Designing a minibinder against a Streptomyces anti-sigma factor antagonist

A phenylalanine on a loop marks one side of the site considered here, on an anti-sigma factor antagonist from Streptomyces. Acidic residues and a pair of serines lie near it, and a leucine-rich helix forms the other side.

The target sequence is: MNTRCPELREGCRVVCPVGEIDLATAPAFREQLRGNDAALPAFVIADLRQVNFIDSSGLQELMKAQTRCEAVGGWVRVVYEHEAVDLLFRLTGYAEQFPRYASVEDARGDRAPEAADG

The starting binder, 63 residues long, is: MESFNEFLSENFTDDEIRLVAFLIRHFRTMSYDELQELSSEEFPDISESTFDRIVKRIEEYLA

A model of the two together, with the target as the first chain:
Amino acid sequence: MNTRCPELREGCRVVCPVGEIDLATAPAFREQLRGNDAALPAFVIADLRQVNFIDSSGLQELMKAQTRCEAVGGWVRVVYEHEAVDLLFRLTGYAEQFPRYASVEDARGDRAPEAADG
Amino acid sequence: MESFNEFLSENFTDDEIRLVAFLIRHFRTMSYDELQELSSEEFPDISESTFDRIVKRIEEYLA
Repeated sequence: MNTRCPELREGCRVVCPVGEIDLATAPAFREQLRGNDAALPAFVIADLRQVNFIDSSGLQELMKAQTRCEAVGGWVRVVYEHEAVDLLFRLTGYAEQFPRYASVEDARGDRAPEAADG
Repeated sequence: MESFNEFLSENFTDDEIRLVAFLIRHFRTMSYDELQELSSEEFPDISESTFDRIVKRIEEYLA
């Protein structure tokens, strides 16, 4: 247990990208995940419900953010609903790394990820 | 079916993940032949056998 980065219900950074996350938009997504402050957030929620396409560039940014957050006892959690995003995560194995959350409230609440709600 | 561990994230190259995303995006609107032709042009280093395995898994998951 990492005691240096306590979990804070209101200390989560929530980012809500829209549209496609690909090579052209990945830098903007990275900046969203990191923020502009000198102190990087330990707890990040990526709300991808408005995202209809994500590729290796976007997945790489999520992995980078997770590595950073886990190094200080935090986490990255992902909210996704779109079938294309869900299928990509399941087919590539990233669903094990980023279990699906149905809402930001669920991701912030520390409950175990639910099975996909239809 | 035998192990699918080679499709886990640690086994996928960046180009393979891009191919998966491309196929998911167009699977319902393009024929297999159209997907194969465009994939071979855009992802020339990915083998036809890898393409076929990805398509089969997409079919399995969307069924």

All structures here, and all judgments of whether binding rises, falls or holds, are computed rather than measured.

At the start, binder helix 1 sets I17, V20, A21 and I24 against the target, while R25 and the loop residue R28 form salt bridges with target E20 and E83, respectively. From helix 3, I58, Y61 and L62 cover target L87, R90 and L91. Each variant is made from, and compared with, the best design so far, called the working design.

V20M is predicted to place the binder above the starting design. The valine in helix 1 touches target L88, L91 and T92, whereas methionine rests on L91 alone. The contacts do not explain the gain, though a flexible nonpolar chain may fit the leucine surface more comfortably. The mutation is kept.

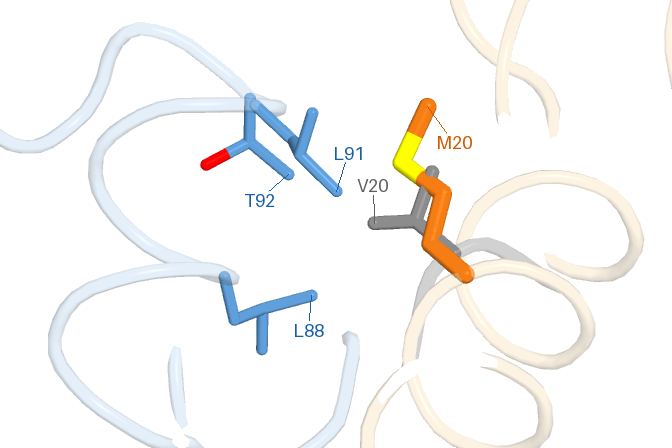
V20M beside target L88, L91 and T92, with the old side chain gray, the new one orange and target residues blue. Only one of the repeated predictions is pictured each time, with dashes for its possible hydrogen bonds; the text counts only contacts that most of the models share.

With R18Q in place, the modelled binder engages the target far better. Arginine at this helix 1 position has no steady partner, but glutamine lies against target D55 and S56, hydrogen bonding to D55 and to the S56 backbone. Binder D14 also gains a hydrogen bond to S56. A shorter side chain ending in an amide, which can both donate and accept hydrogen bonds, seems well matched to this polar patch. Q18 joins the working design.

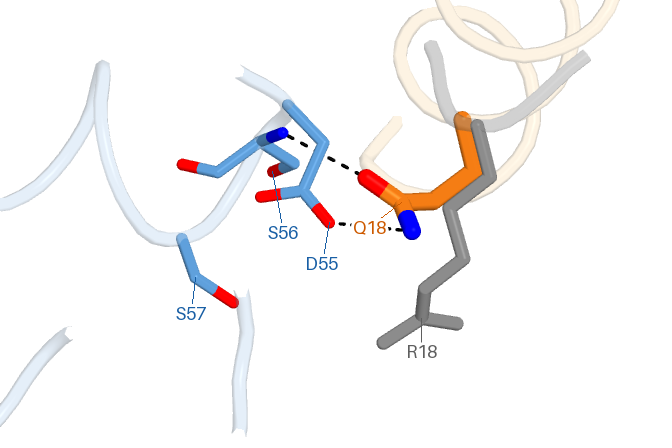
R18Q beside target D55, S56 and S57.

The A21F variant is expected to perform far worse than the working design. Alanine in helix 1 sits against target F53 and D55, and with phenylalanine the binder cannot be placed reliably. The helix probably passes too close to the target loop to admit a ring, so alanine stays.

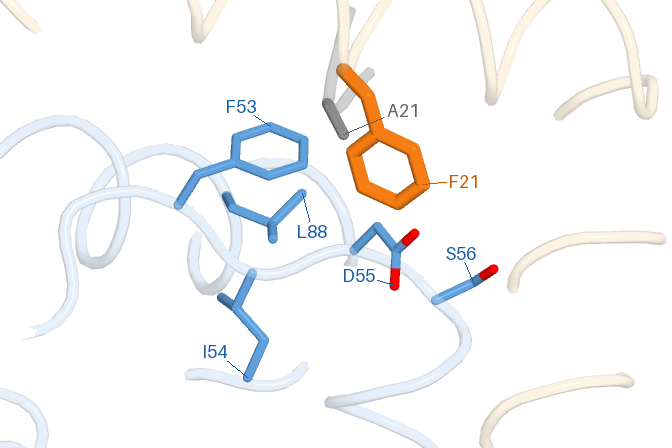
A21F among target F53, I54, D55, S56 and L88.

For R28Q, the computed effect is inconsequential. The loop residue gives up its salt bridge to target E83 and finds no lasting replacement. Elsewhere, binder Y61 gains a hydrogen bond to target D86 and leaves L91, while binder L62 leaves target L87. The salt bridge appears dispensable, or its loss is offset by these shifts. The working design keeps R28.

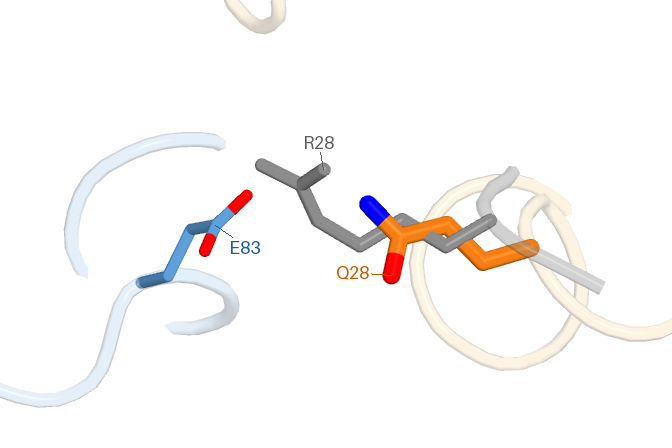
R28Q beside target E83.

F12M makes for a worse predicted binder. Both side chains reach target T92 from a binder loop. Binder I24 loses target L91, although M20 gains target L88 and Y61 gains hydrogen bonds to target D86 and R90. These mixed changes offer no clear explanation, and the mutation is dropped.

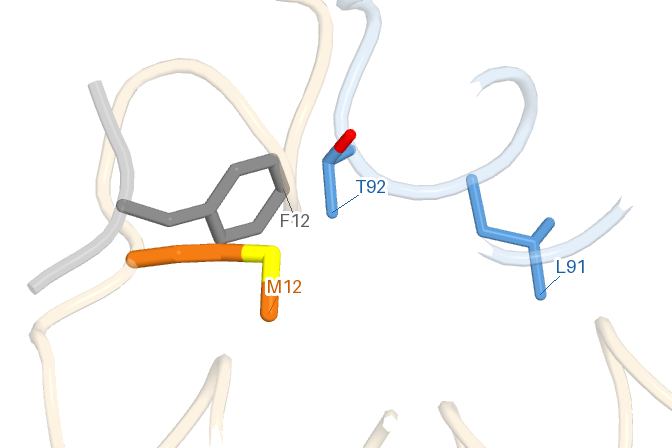
F12M beside target L91 and T92.

If R25I is made, the binder is expected to bind far less well. Isoleucine in helix 1 still meets target F53 but cannot form the salt bridge with target E20, and a hydrogen bond to target S56 passes from binder D14 to Q18. Arginine probably suits this spot because it offers both a hydrocarbon stem for the ring and a charged tip for the carboxylate. It is retained.

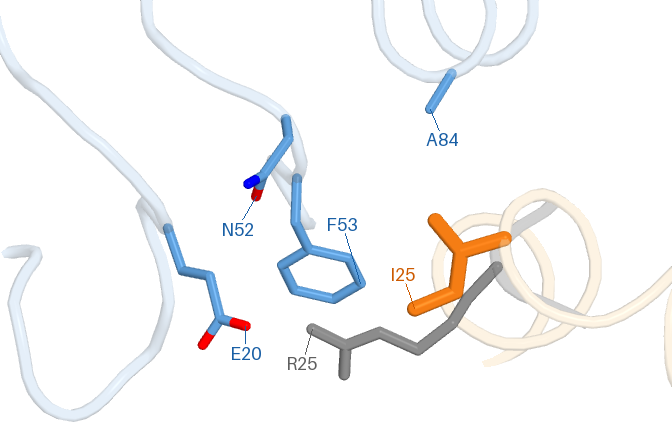
R25I near target E20, N52, F53 and A84.

Prediction puts Q18A+I58A+Y61W far below the working design, with no dependable bound arrangement. The mutations remove the amide that bonds to target D55 and S56, shrink a helix 3 contact with L91, and enlarge the ring lying on L87, R90 and L91. Any of these could be responsible, and none is kept.

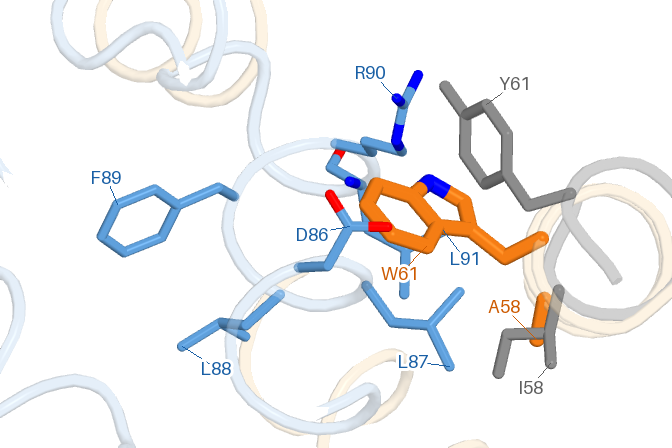
Y61W and I58A laid onto the earlier design's pose, near target D86, L87, R90 and L91.

With R28L in place, predicted engagement is far poorer, and the binder's position becomes uncertain. Leucine cannot pair with target E83, but glutamine loses that salt bridge without penalty. The likelier problem is a nonpolar side chain in a loop position next to a charged group. R28 stays.

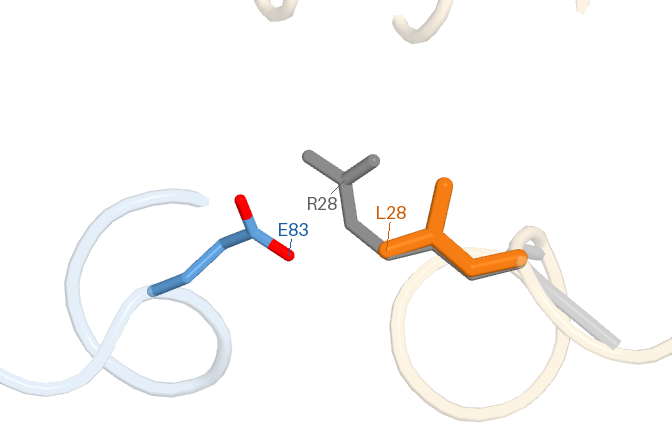
R28L laid onto the earlier design's pose, beside target E83.

The I17S variant performs far worse in the calculation and yields no convincing complex. In the working design, this helix 1 isoleucine lies against target S56 and T92. Small, polar serine presumably leaves that space unfilled, and it is rejected.

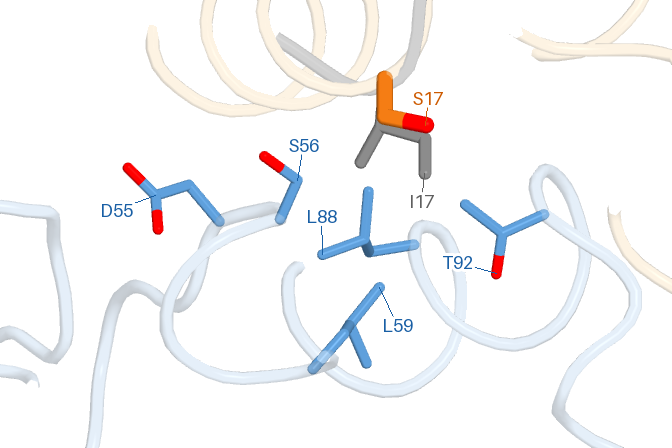
I17S among target S56, L59, L88 and T92.

For M20D, the computed verdict is strongly detrimental. Methionine rests on target L91, whereas the aspartate variant has no reliable placement. Pressing a carboxylate against leucine would strip away its water without supplying a partner, a likely reason for the loss. M20 remains.

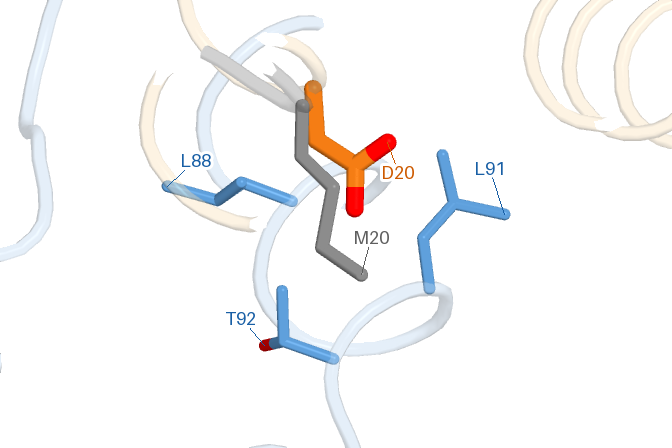
M20D beside target L88, L91 and T92.

L8Y+F12H+R25I makes for a far weaker predicted binder. Loop residue 8, which only grazed the target, now meets target Y94, and histidine keeps the T92 contact while hydrogen bonding to the L91 backbone. Isoleucine again holds target F53 but forfeits the E20 salt bridge. Since R25I is very damaging alone, it may account for the result. The set is discarded.

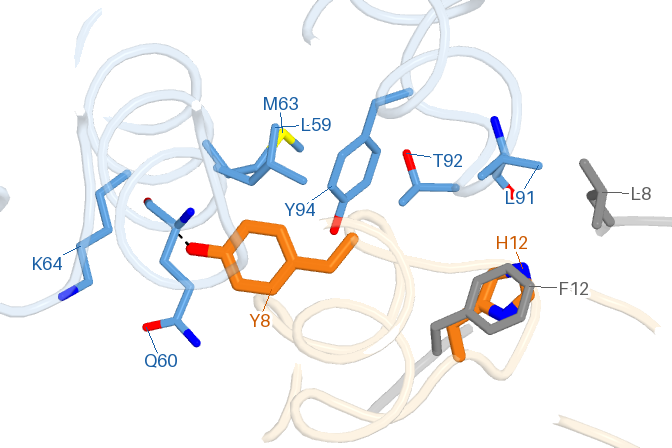
L8Y and F12H near target L91, T92 and Y94, with the old binder laid onto the new pose.

If L8F is made, predicted binding is about the same. Leucine brushes target L91, T92 and G93, and phenylalanine settles against G93. This peripheral contact seems to add little, so the working design is unchanged.

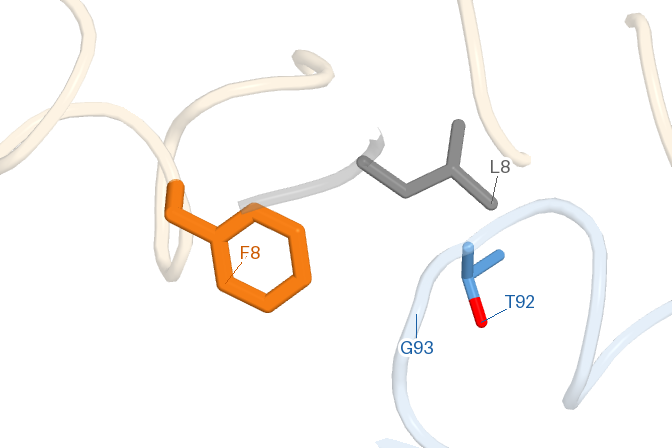
L8F near target T92 and G93, with the old binder laid onto the new pose.

Calculation places M20E+R28V+Y61E far below the working design, without a trustworthy complex. Glutamates replace two side chains that cover the target's leucine-rich helix, and nonpolar valine replaces the partner of target E83. The mutations at 20 and 28 resemble M20D and R28L, but the three effects cannot be separated. All are dropped.

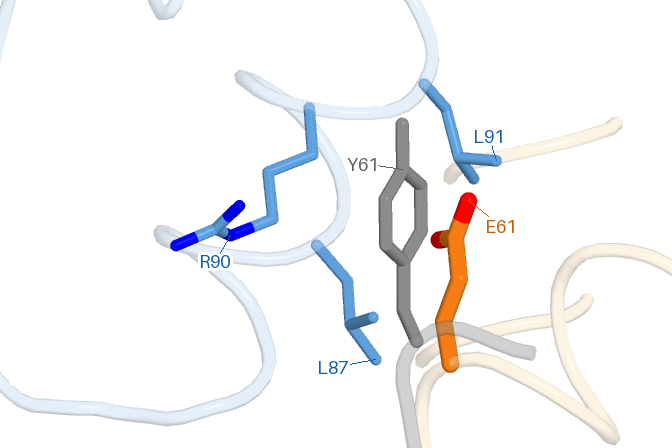
Y61E laid onto the earlier design's pose, near target L87, R90 and L91.

With R57M in place, the target is predicted to be engaged far less well. Arginine and methionine both touch target L91 from helix 3, so the contacts leave the loss unexplained. Methionine is not adopted.

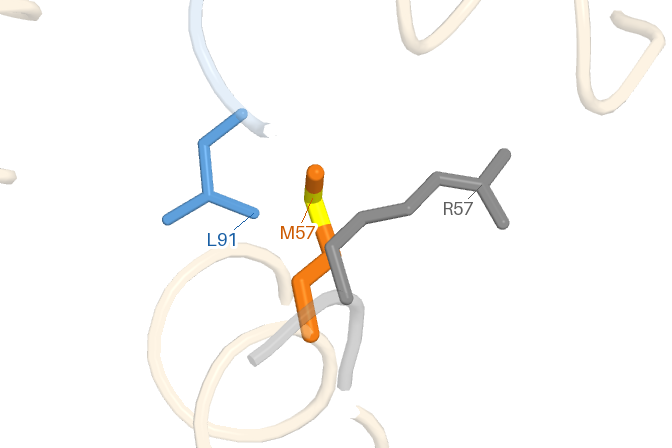
R57M beside target L91.

The F12L+D14I+R25I variant is expected to perform far worse, and its binding mode is unresolved. It alters the loop contact with target T92, removes the aspartate that hydrogen bonds to target S56 and Q60, and removes the partner of target E20. R25I could again suffice, so little can be inferred about the other two. None is carried forward.

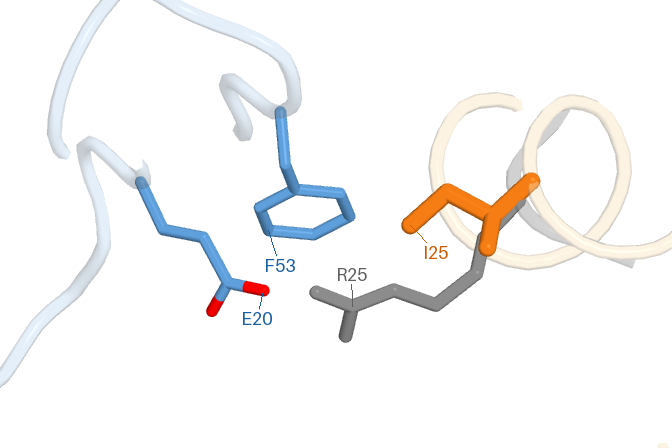
R25I laid onto the earlier design's pose, beside target E20 and F53.

For I54E+I58P+L62K, the predicted effect is severely detrimental, with no credible placement on the target. All three lie in helix 3, where I54 has no steady target contact, I58 meets target L91, and L62 meets target E83 and L87. Proline may break the helix, and the new charges may disturb its packing. The variant is set aside.

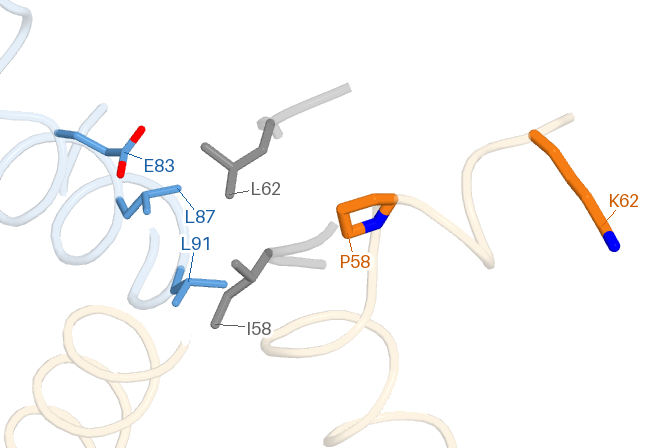
L62K and I58P laid onto the earlier design's pose, near target E83, L87 and L91.

F12E+I17V+A21E makes for a far worse binder in the model, again without a dependable complex. It puts a charge at the loop contact with target T92, shortens the side chain spanning S56 and T92, and introduces glutamate where alanine fits against F53 and D55. Crowding and repulsion from D55 are plausible, though not isolated here. The working design stands.

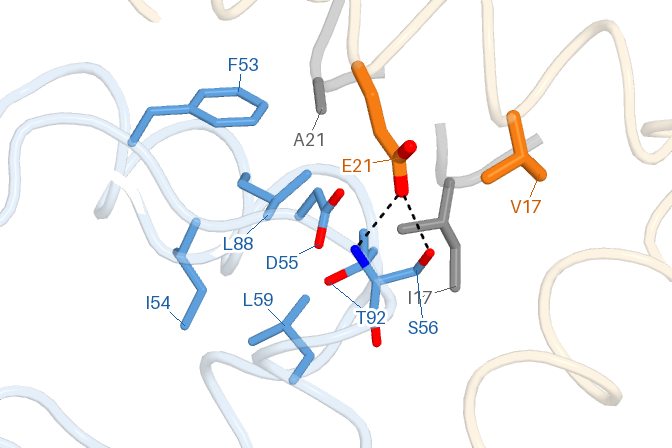
A21E and I17V among target F53, D55, S56 and T92.

If M1S+Q36R+R57N is made, the binder is predicted to bind better. Position 1 at the chain's start and position 36 in helix 2 have no steady target contact before or after, and asparagine only skims the target L91 that arginine lay against. Helix 3 contacts shift: binder I58 gains target L87 as L62 loses it, and Y61 leaves target L91 to rest on and hydrogen bond with D86. This rearrangement may help, but no single mutation can be credited. All three enter the working design.

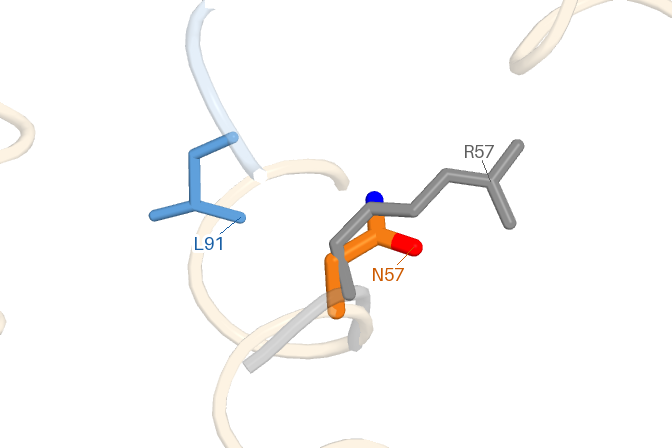
R57N beside target L91.

L8P+F12P+D14V is computed to rank above this new working design. In the binder loop, P8 grazes target L91 where leucine had no steady contact, and P12 preserves the contact with T92. Valine in helix 1 gives up the hydrogen bonds to target S56 and Q60 and only brushes S56, while binder Q18 gains a further hydrogen bond to that serine. The prolines may stiffen the loop, although their effect cannot be separated from that of valine. All three are kept.

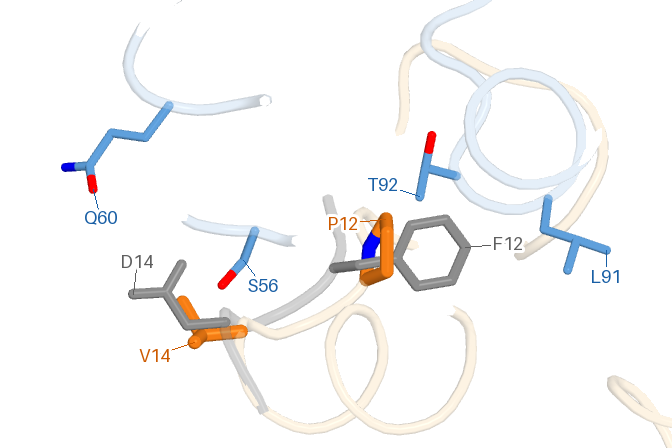
F12P and D14V near target S56, Q60, L91 and T92.

The best design overall carries M1S+L8P+F12P+D14V+R18Q+V20M+Q36R+R57N. Its interface is modelled with confidence, and it is predicted to bind far better than the starting binder.

Its sequence is: SESFNEFPSENPTVDEIQLMAFLIRHFRTMSYDELRELSSEEFPDISESTFDRIVKNIEEYLA

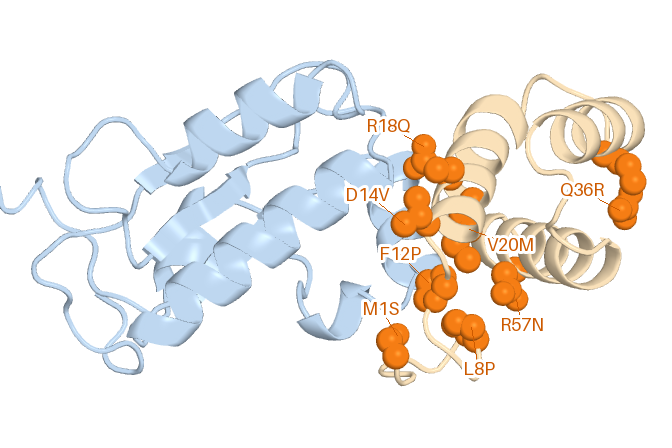
The whole final complex, with the target pale blue, the binder pale orange and side chains that differ from the start as orange spheres.

For this target, the predictions favor a helix with a nonpolar center and polar partners at its edges. Binder I17, M20 and I24 supply hydrophobic bulk from target S56 across the leucine-rich helix, and a small A21 fits against target F53. Beside them, an amide at binder position 18 bonds to target D55 and S56, and arginine at 25 pairs with target E20. An intact helix 3 adds I58 against target L87 and L91, and Y61 against D86, L87 and R90. Polar side chains appear preferable at binder positions 28 and 57, while the loop accepts prolines at 8 and 12, at least together with V14.

The predictions argue against a large residue at binder position 21, a small polar one at 17, an acid at 20, loss of the positive charge at 25, and nonpolar replacements at 28 or 57.